User: The target is mouse B box and SPRY domain-containing protein (Bspry): SPLLTQLWAASVLGSLSGVEEVLIDERTVSPLLHLSEDRRTLTFIAKKSKVCSDEPERFDHWPNALAATAFQTGLHAWIVNVKHSCAYKVGVASDQLPRKGSGNDCRLGHNAFSWVFSRYDQEFCFSHNGYHEPLPLLRCPAQLGMLLDLQAGELVFYEPASGTVLHIHRASFPQVLFPVFAVADQLISIVRGPLAT

The starting binder is a nanobody: EVQLVESGGGVVQPGGSLRLSCAASGFTFSSYAMYWYRQAAGIERELIASIYSGGSTNYVDSVKGRFTISRDNSENTMYLQMNSLRAEDTGLYYCASRDIYEGWTTEYDFDYWGQGTLVTVSS

The predicted pose of the binder on its target:
């Protein structure tokens, strides 16, 4: 990887004094997902759970979930272990992301309310508003780091083990953003920070 | 009509091997991700392996290194080669398919399952 990319990642991680505590909001979790007791692991299940409570906040069609903590200002980082899934999306979503229905307005990356790094099969993309930017990664990352700088209007996806920046998206983000997740194969897990690699 | 038919189950000693097959018909097999699930008595079905049309494969940790999923698109058949079998691998093994044209679909009208093939590992 480029030396500047590694120096940037090390500097950013050092300035944060580690990554944030991010936990899944149980009320948002799709019935296609099982949430672990520690609220960090989403597991894709074969059939919709019949025991899911009826919450206004719950995604009812797509296998999505939101974190409990919203970001409104500042610099935030979190890491997701994606080693076990060949079909996932991770990123940020506006508080205005619709929760109900089978349309694209609830489908991460296919609307103006969500910004995600996605994997499907051997393909990686950054997706927003129905535009899918292919990311020609040389290797499948085992962990995916996200760094959100709301003052600069930057969302950075990086590989924590190497410090390699995988993608940077610059935008005027809405005032309230949540970490957002989807998984359609096996599981993904939010890594407790700082990561002991 | 979509059909998935598993075969190859049986009784085997610990440490032994079996090869499961899933013959598919009624859809364009080469376009779909295919999955193996297993269900032990009293436990919900667990996904153990997946294979995508572009060649990605994925395994649960308990079978990684011992099981190999593969597919033959010309024969519309998926396989699970199971080596170094253990008593805890005993269960009913199901194949399943999904519509990959939608990618992340949850409209499981397209979510087809076989009837299962029994694997018993006994000593």
């Amino acid at each position: 990887s480029p030396l500047l990319t590694q120096l940037w990642a090390a500097s950013v991680l050092g300035s944060l004094s580690g990554v944030e505590e991010v936990l899944i909001d149980e009320r948002t979790v799709s019935p296609l997902l099982h949430l672990s007791e520690d609220r960090r692991t989403l597991t894709f299940i074969a059939k919709k759970s019949k025991v899911c409570s009826d919450e206004p906040e719950r995604f009812d069609h797509w296998p999505n979930a939101l974190a409990a903590t919203a970001f409104q200002t500042g610099l935030h980082a979190w890491i997701v272990n994606v080693k076990h899934s060949c079909a996932y999306k991770v990123g940020v979503a506006s508080d205005q992301l619709p929760r109900k229905g089978s349309g694209n307005d609830c489908r991460l990356g296919h609307n103006a309310f969500s910004w995600v790094f996605s994997r499907y099969d051997q393909e990686f993309c950054f997706s927003h508003n129905g535009y899918h930017e292919p990311l020609p990664l040389l290797r499948c990352p085992a962990q995916l780091g996200m760094l959100l700088d709301l003052q600069a209007g930057e969302l950075v996806f990086y590989e924590p083990a190497s410090g390699t920046v995988l993608h940077i998206h610059r935008a005027s983000f809405p005032q309230v953003l949540f970490p957002v997740f989807a998984v359609a194969d096996q599981l993904i897990s939010i890594v407790r920070g700082p990561l002991a690699t | 009509e979509v059909q998935l038919v598993e075969s190859g189950g049986g009784v085997v000693q610990p440490g032994g091997s079996l090869r499961l097959s899933c013959a598919a018909s009624g859809f364009t097999f080469s376009s779909y991700a295919m999955y193996w699930y297993r269900q032990a008595a009293g436990i919900e079905r667990e996904l153990i392996a997946s294979i995508y049309s572009g060649g990605s494969t994925n395994y649960v940790d308990s079978v990684k290194g011992r099981f190999t999923i593969s597919r033959d698109n010309s024969e519309n058949t998926m396989y699970l080669q199971m080596n170094s079998l253990r008593a805890e691998d005993t269960g009913l093994y199901y194949c399943a398919s999904r519509d990959i044209y939608e990618g992340w679909t949850t409209e499981y009208d397209f979510d087809y399952w076989g009837q299962g093939t029994l694997v018993t590992v006994s000593s």

Where do they meet?

Reply: Every structure and outcome here is a computed prediction, untested by experiment. Numbering is sequential along each chain, not an antibody scheme. The nanobody's CDR2 meets target loop residues Cys86, Asp121 and Asp185, while CDR3 covers strand residues including Ala87, Lys89 and Tyr120. Its framework touches target Ala46 and Gln186. Each step is compared with the baseline, the best design so far.

User: What does E102K do?

Reply: The modelled interface deteriorates. This CDR3 residue grazes target Arg107 as glutamate and target Tyr120 as lysine, contacts too faint to explain the result.

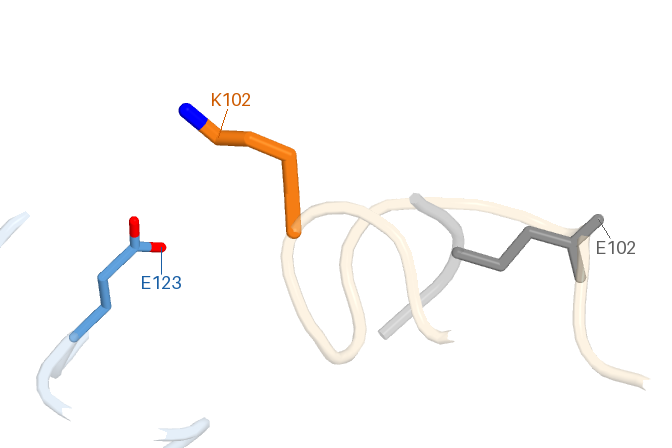
E102K near target Glu123, with the old side chain gray, the new one orange and the target blue. Only one of the repeated predictions is pictured each time, with dashes for its possible hydrogen bonds; the text counts only contacts that most of the models share.

User: And I100M?

Reply: It probably impairs predicted binding. Branched isoleucine and flexible methionine both rest against target Tyr120, so the contacts offer no clear cause.

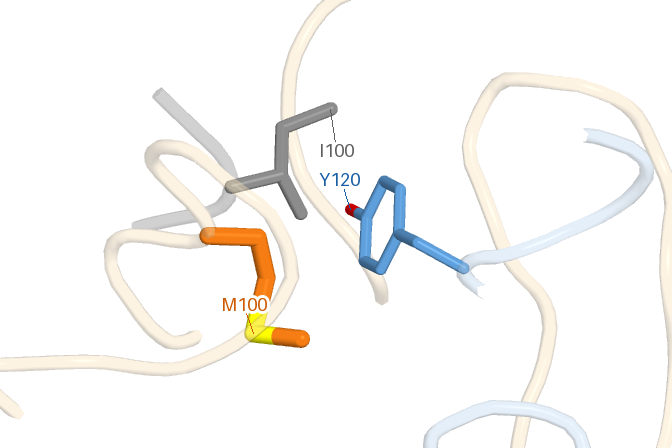
I100M beside target Tyr120.

User: What about Y101P with T106L?

Reply: The modelled interface improves, making this the baseline. In CDR3, Tyr101 has no stable partner, whereas Pro101 meets target Trp62 and hydrogen-bonds through its backbone to target Arg107. Position 106 goes from skimming target His61 to lying against target Tyr120. The pose shifts, moving binder Trp104 from the target's Ala87–Lys89 stretch to Cys125. A stiffer loop and more nonpolar contact may both help.

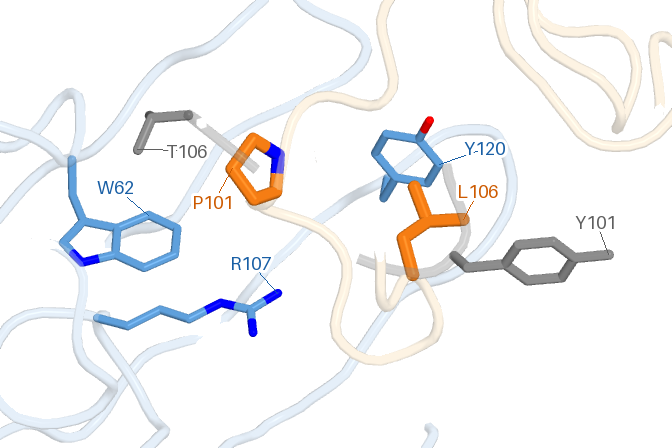
Y101P and T106L with target Trp62, Arg107 and Tyr120.

User: I100Y, P101Y and L106T?

Reply: They are predicted to impair binding severely. Binder residue 100 moves from target Ala184 to Tyr120, while the reversions remove proline's contacts and leucine's packing. The bulkier ring's effect cannot be separated from those losses.

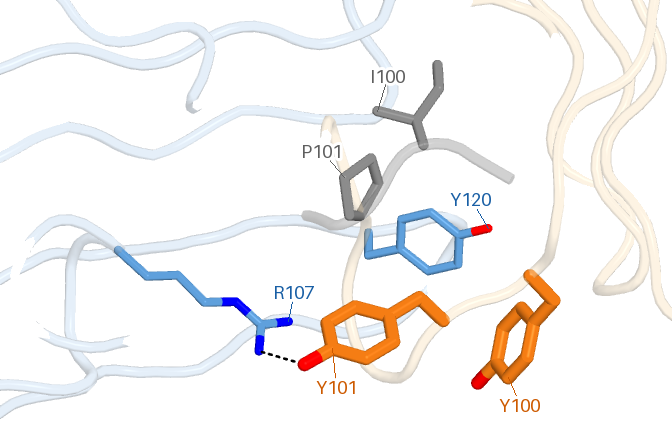
P101Y and I100Y with target Arg107 and Tyr120.

User: P101Y and L106T with E102R?

Reply: The modelled interface deteriorates. Binder residue 102 trades a salt bridge to target Lys89 for one to target Glu123, and Thr106 makes a backbone hydrogen bond to target Arg107. These apparently fail to replace the proline and leucine contacts.

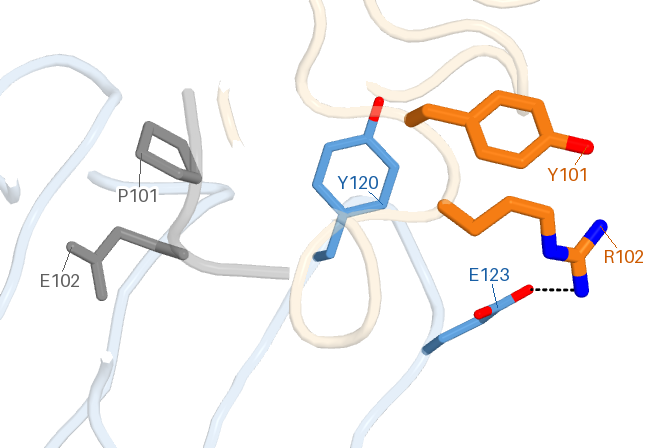
P101Y and E102R with target Tyr120 and Glu123.

User: How about P101Y, E102G and G103D?

Reply: The modelled interface probably deteriorates. Binder Asp103 keeps glycine's backbone bond to target Arg107, takes over the salt bridge to target Lys89 from residue 102, and hydrogen-bonds to target His110. Losing proline's contacts may outweigh that.

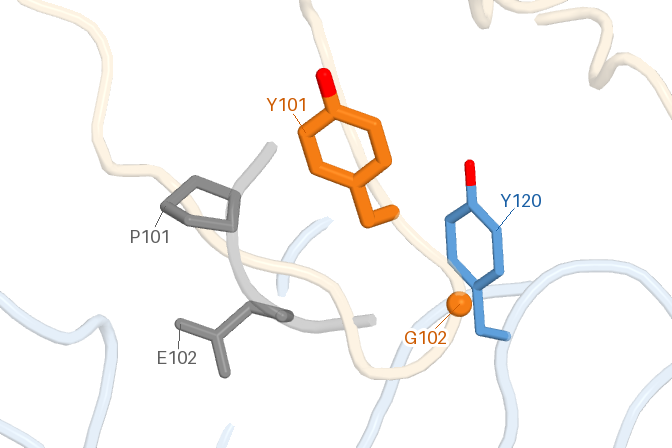
P101Y and E102G with target Tyr120.

User: I100F, P101Y and L106T?

Reply: Predicted binding is greatly impaired. Binder residue 100 leaves target Ala184 for Trp62 and Pro63, and binder Tyr101 replaces Leu106 against target Tyr120. The rings find partners, but perhaps at the cost of the loop's fit.

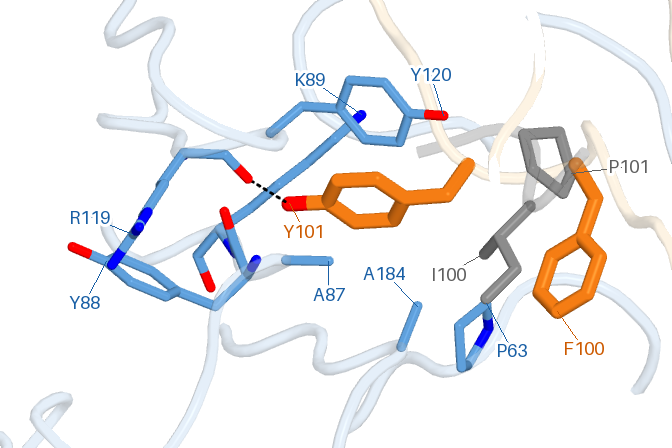
P101Y and I100F amid target Pro63, Lys89, Tyr120 and Ala184.

User: And I100F with E102S?

Reply: The modelled interface deteriorates sharply. Binder residue 100 shifts from target Ala184 to Tyr120, serine loses the salt bridge to target Lys89, and binder Pro101 leaves target Trp62. An aromatic residue at 100 looks unsuitable, though it never appears as a lone mutation.

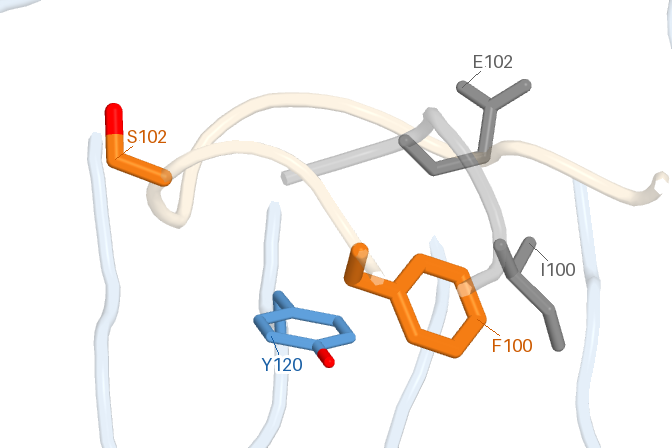
E102S and I100F with target Tyr120.

User: What happens with E102K and T105D?

Reply: The modelled interface improves slightly, and both join the baseline. Binder residue 102 gives up its salt bridge to target Lys89, but Asp105, replacing an unengaged threonine, takes it over and hydrogen-bonds to target His110. The acid may be better placed here, although neither mutation is isolated on this baseline.

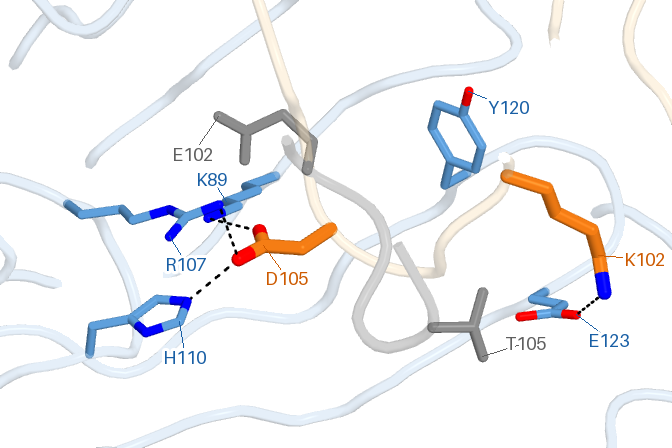
E102K and T105D with target Lys89, Arg107, His110 and Tyr120.

User: D99I and P101Y?

Reply: Predicted binding is essentially unchanged, so the baseline stays. Neither CDR3 position holds a steady target contact before or after, as binder Pro101 has already left target Trp62.

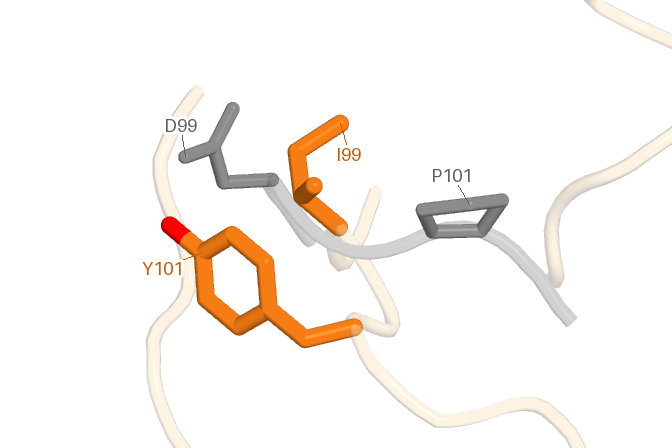
P101Y and D99I, with no target residue close enough to draw.

User: K102E, D105T and L106T?

Reply: These are predicted to impair binding. The pose shifts and binder Glu102 gains a salt bridge to target Arg107, but residue 105 abandons target Lys89 and His110 for His61 and Trp62. Position 106 loses its packing against target Ala87 and its backbone bond to target Arg107. The new charge pair seems insufficient compensation.

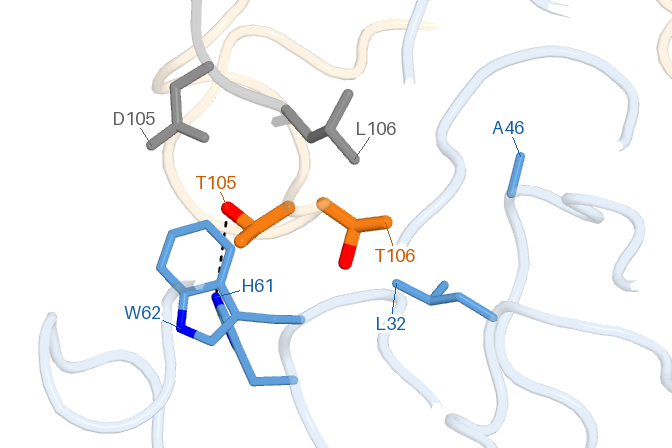
D105T and L106T with target Leu32, Ala46, His61 and Trp62.

User: What about G55H, in CDR2?

Reply: The modelled interface deteriorates. Like glycine, histidine only brushes target Asp121, while hydrogen bonds from binder Ser56 to target Arg119 and binder Asn58 to target Asp185 disappear. Glycine may allow a backbone shape that positions those neighbours.

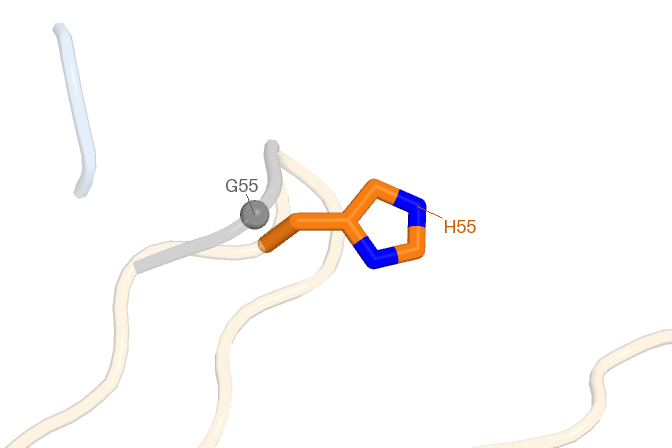
G55H, with no target residue within drawing range.

User: P101Y, K102E and D105S?

Reply: The trio is predicted to impair binding. In a shifted pose, binder Tyr101 hardly reaches target Tyr120, and binder Glu102 pairs with target Arg107. Serine loses aspartate's contacts with target Lys89 and His110, again suggesting that the acid serves better at 105.

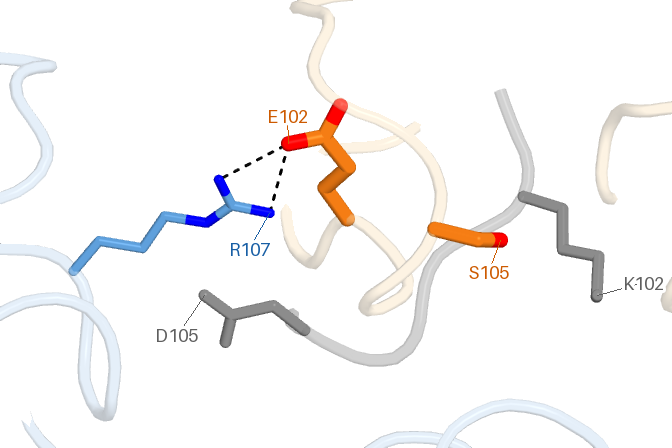
D105S and K102E with target Arg107.

User: W104H and E107T?

Reply: The modelled interface holds about level, and neither is kept. Binder residue 104 loses its packing against target Cys125, and binder residue 107 its salt bridge to target Arg107. Gains elsewhere, including binder Arg98 against target Phe44, may compensate.

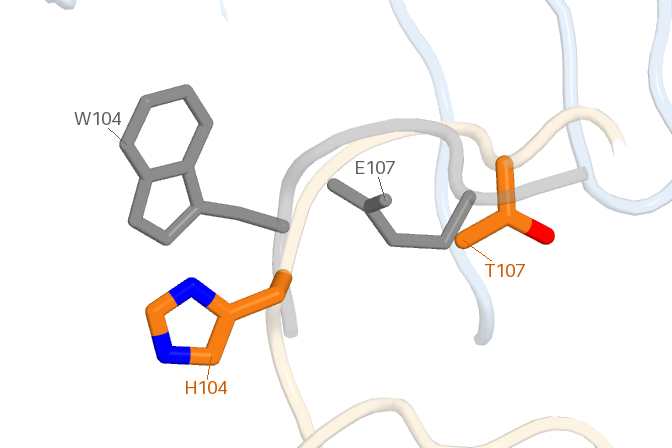
W104H and E107T, with no target residue near enough to show.

User: The same two with L106W?

Reply: This is predicted to improve binding, and all three enter the baseline. Where leucine rests on target Ala87, tryptophan's broad ring also reaches target Tyr88, Lys89, Tyr120, Ala182 and Ala184. Binder His104 touches target Cys125 and hydrogen-bonds to target His132, while Thr107 makes only glancing contacts. Comparison with the previous step credits L106W in this setting, plausibly because it fills a largely nonpolar patch.

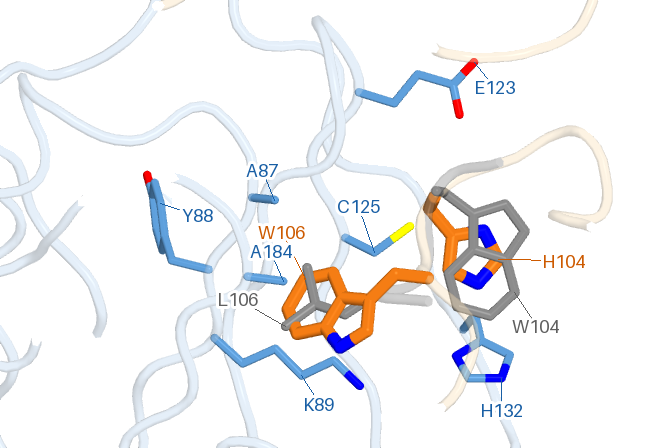
L106W and W104H with target Ala87, Tyr88, Lys89, Cys125 and His132.

User: D99I, P101Y and Y112S?

Reply: The modelled interface improves, and all three carry forward. Two previously idle positions engage: Ile99 meets target Tyr120 and Ala184, and Tyr101 meets target Tyr120 and Glu123. In CDR1, Ala33 and Tyr35 gain hydrogen bonds to target Tyr120 and Ala184, respectively. Binder residue 112 has no steady contact either way. Since D99I and P101Y are neutral on the earlier baseline, they may need the remodelled loop, or Y112S may act indirectly.

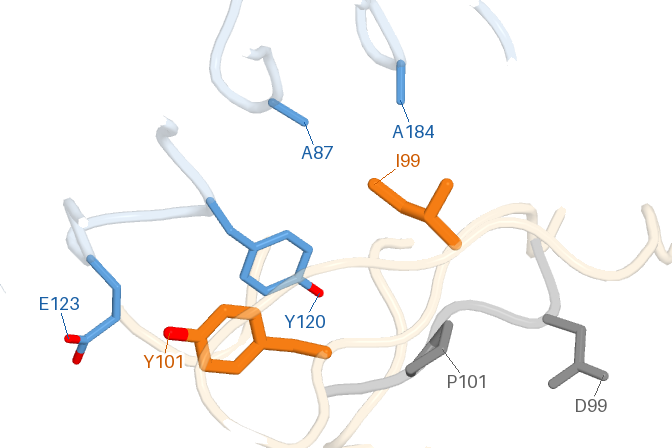
D99I and P101Y with target Ala87, Tyr120, Glu123 and Ala184.

User: Y101V and T107F?

Reply: Predicted binding stays about the same, and the baseline stands. Valine still touches target Tyr120, and phenylalanine keeps target Trp62 while adding target Arg107. Losses elsewhere, including binder His104 against target His132, may cancel that gain.

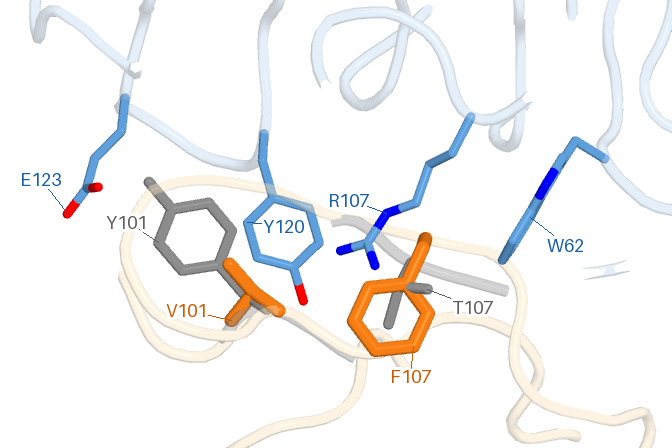
T107F and Y101V with target Trp62, Arg107, Tyr120 and Glu123.

User: Which design comes out best?

Reply: The one carrying D99I, E102K, W104H, T105D, T106W, E107T and Y112S, whose modelled interface is confident and greatly improved over the start: EVQLVESGGGVVQPGGSLRLSCAASGFTFSSYAMYWYRQAAGIERELIASIYSGGSTNYVDSVKGRFTISRDNSENTMYLQMNSLRAEDTGLYYCASRIIYKGHDWTYDFDSWGQGTLVTVSS

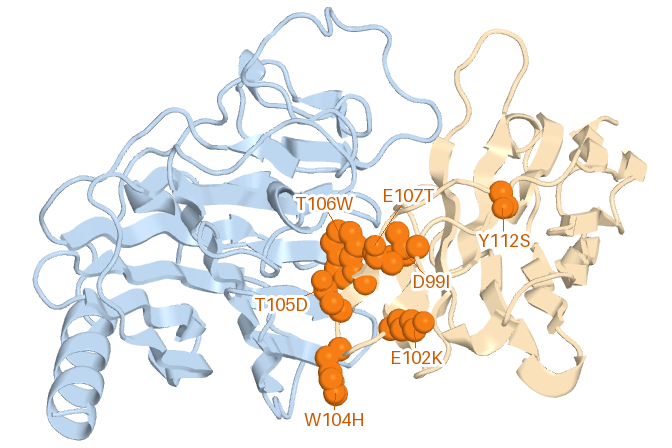
The final complex, with the target pale blue, the binder pale orange and mutated side chains as orange spheres.

User: What does this target want from a binder?

Reply: In CDR3, the predictions favor tryptophan at 106 over the target patch around Ala87 and Ala184, and aspartate at 105 facing target Lys89, Arg107 and His110. With those present, they favor nonpolar contact with target Tyr120, from isoleucine at 99 and tyrosine or valine at 101. Binder position 107 is more tolerant.

In CDR2, they favor keeping Gly55 and the hydrogen-bonding Ser50, Tyr52, Ser56 and Asn58, which hold the target around Asp121 and Asp185.

They disfavor histidine at binder position 55 and, judging from combined mutations, replacing Ile100 with an aromatic residue or removing the acid at 105.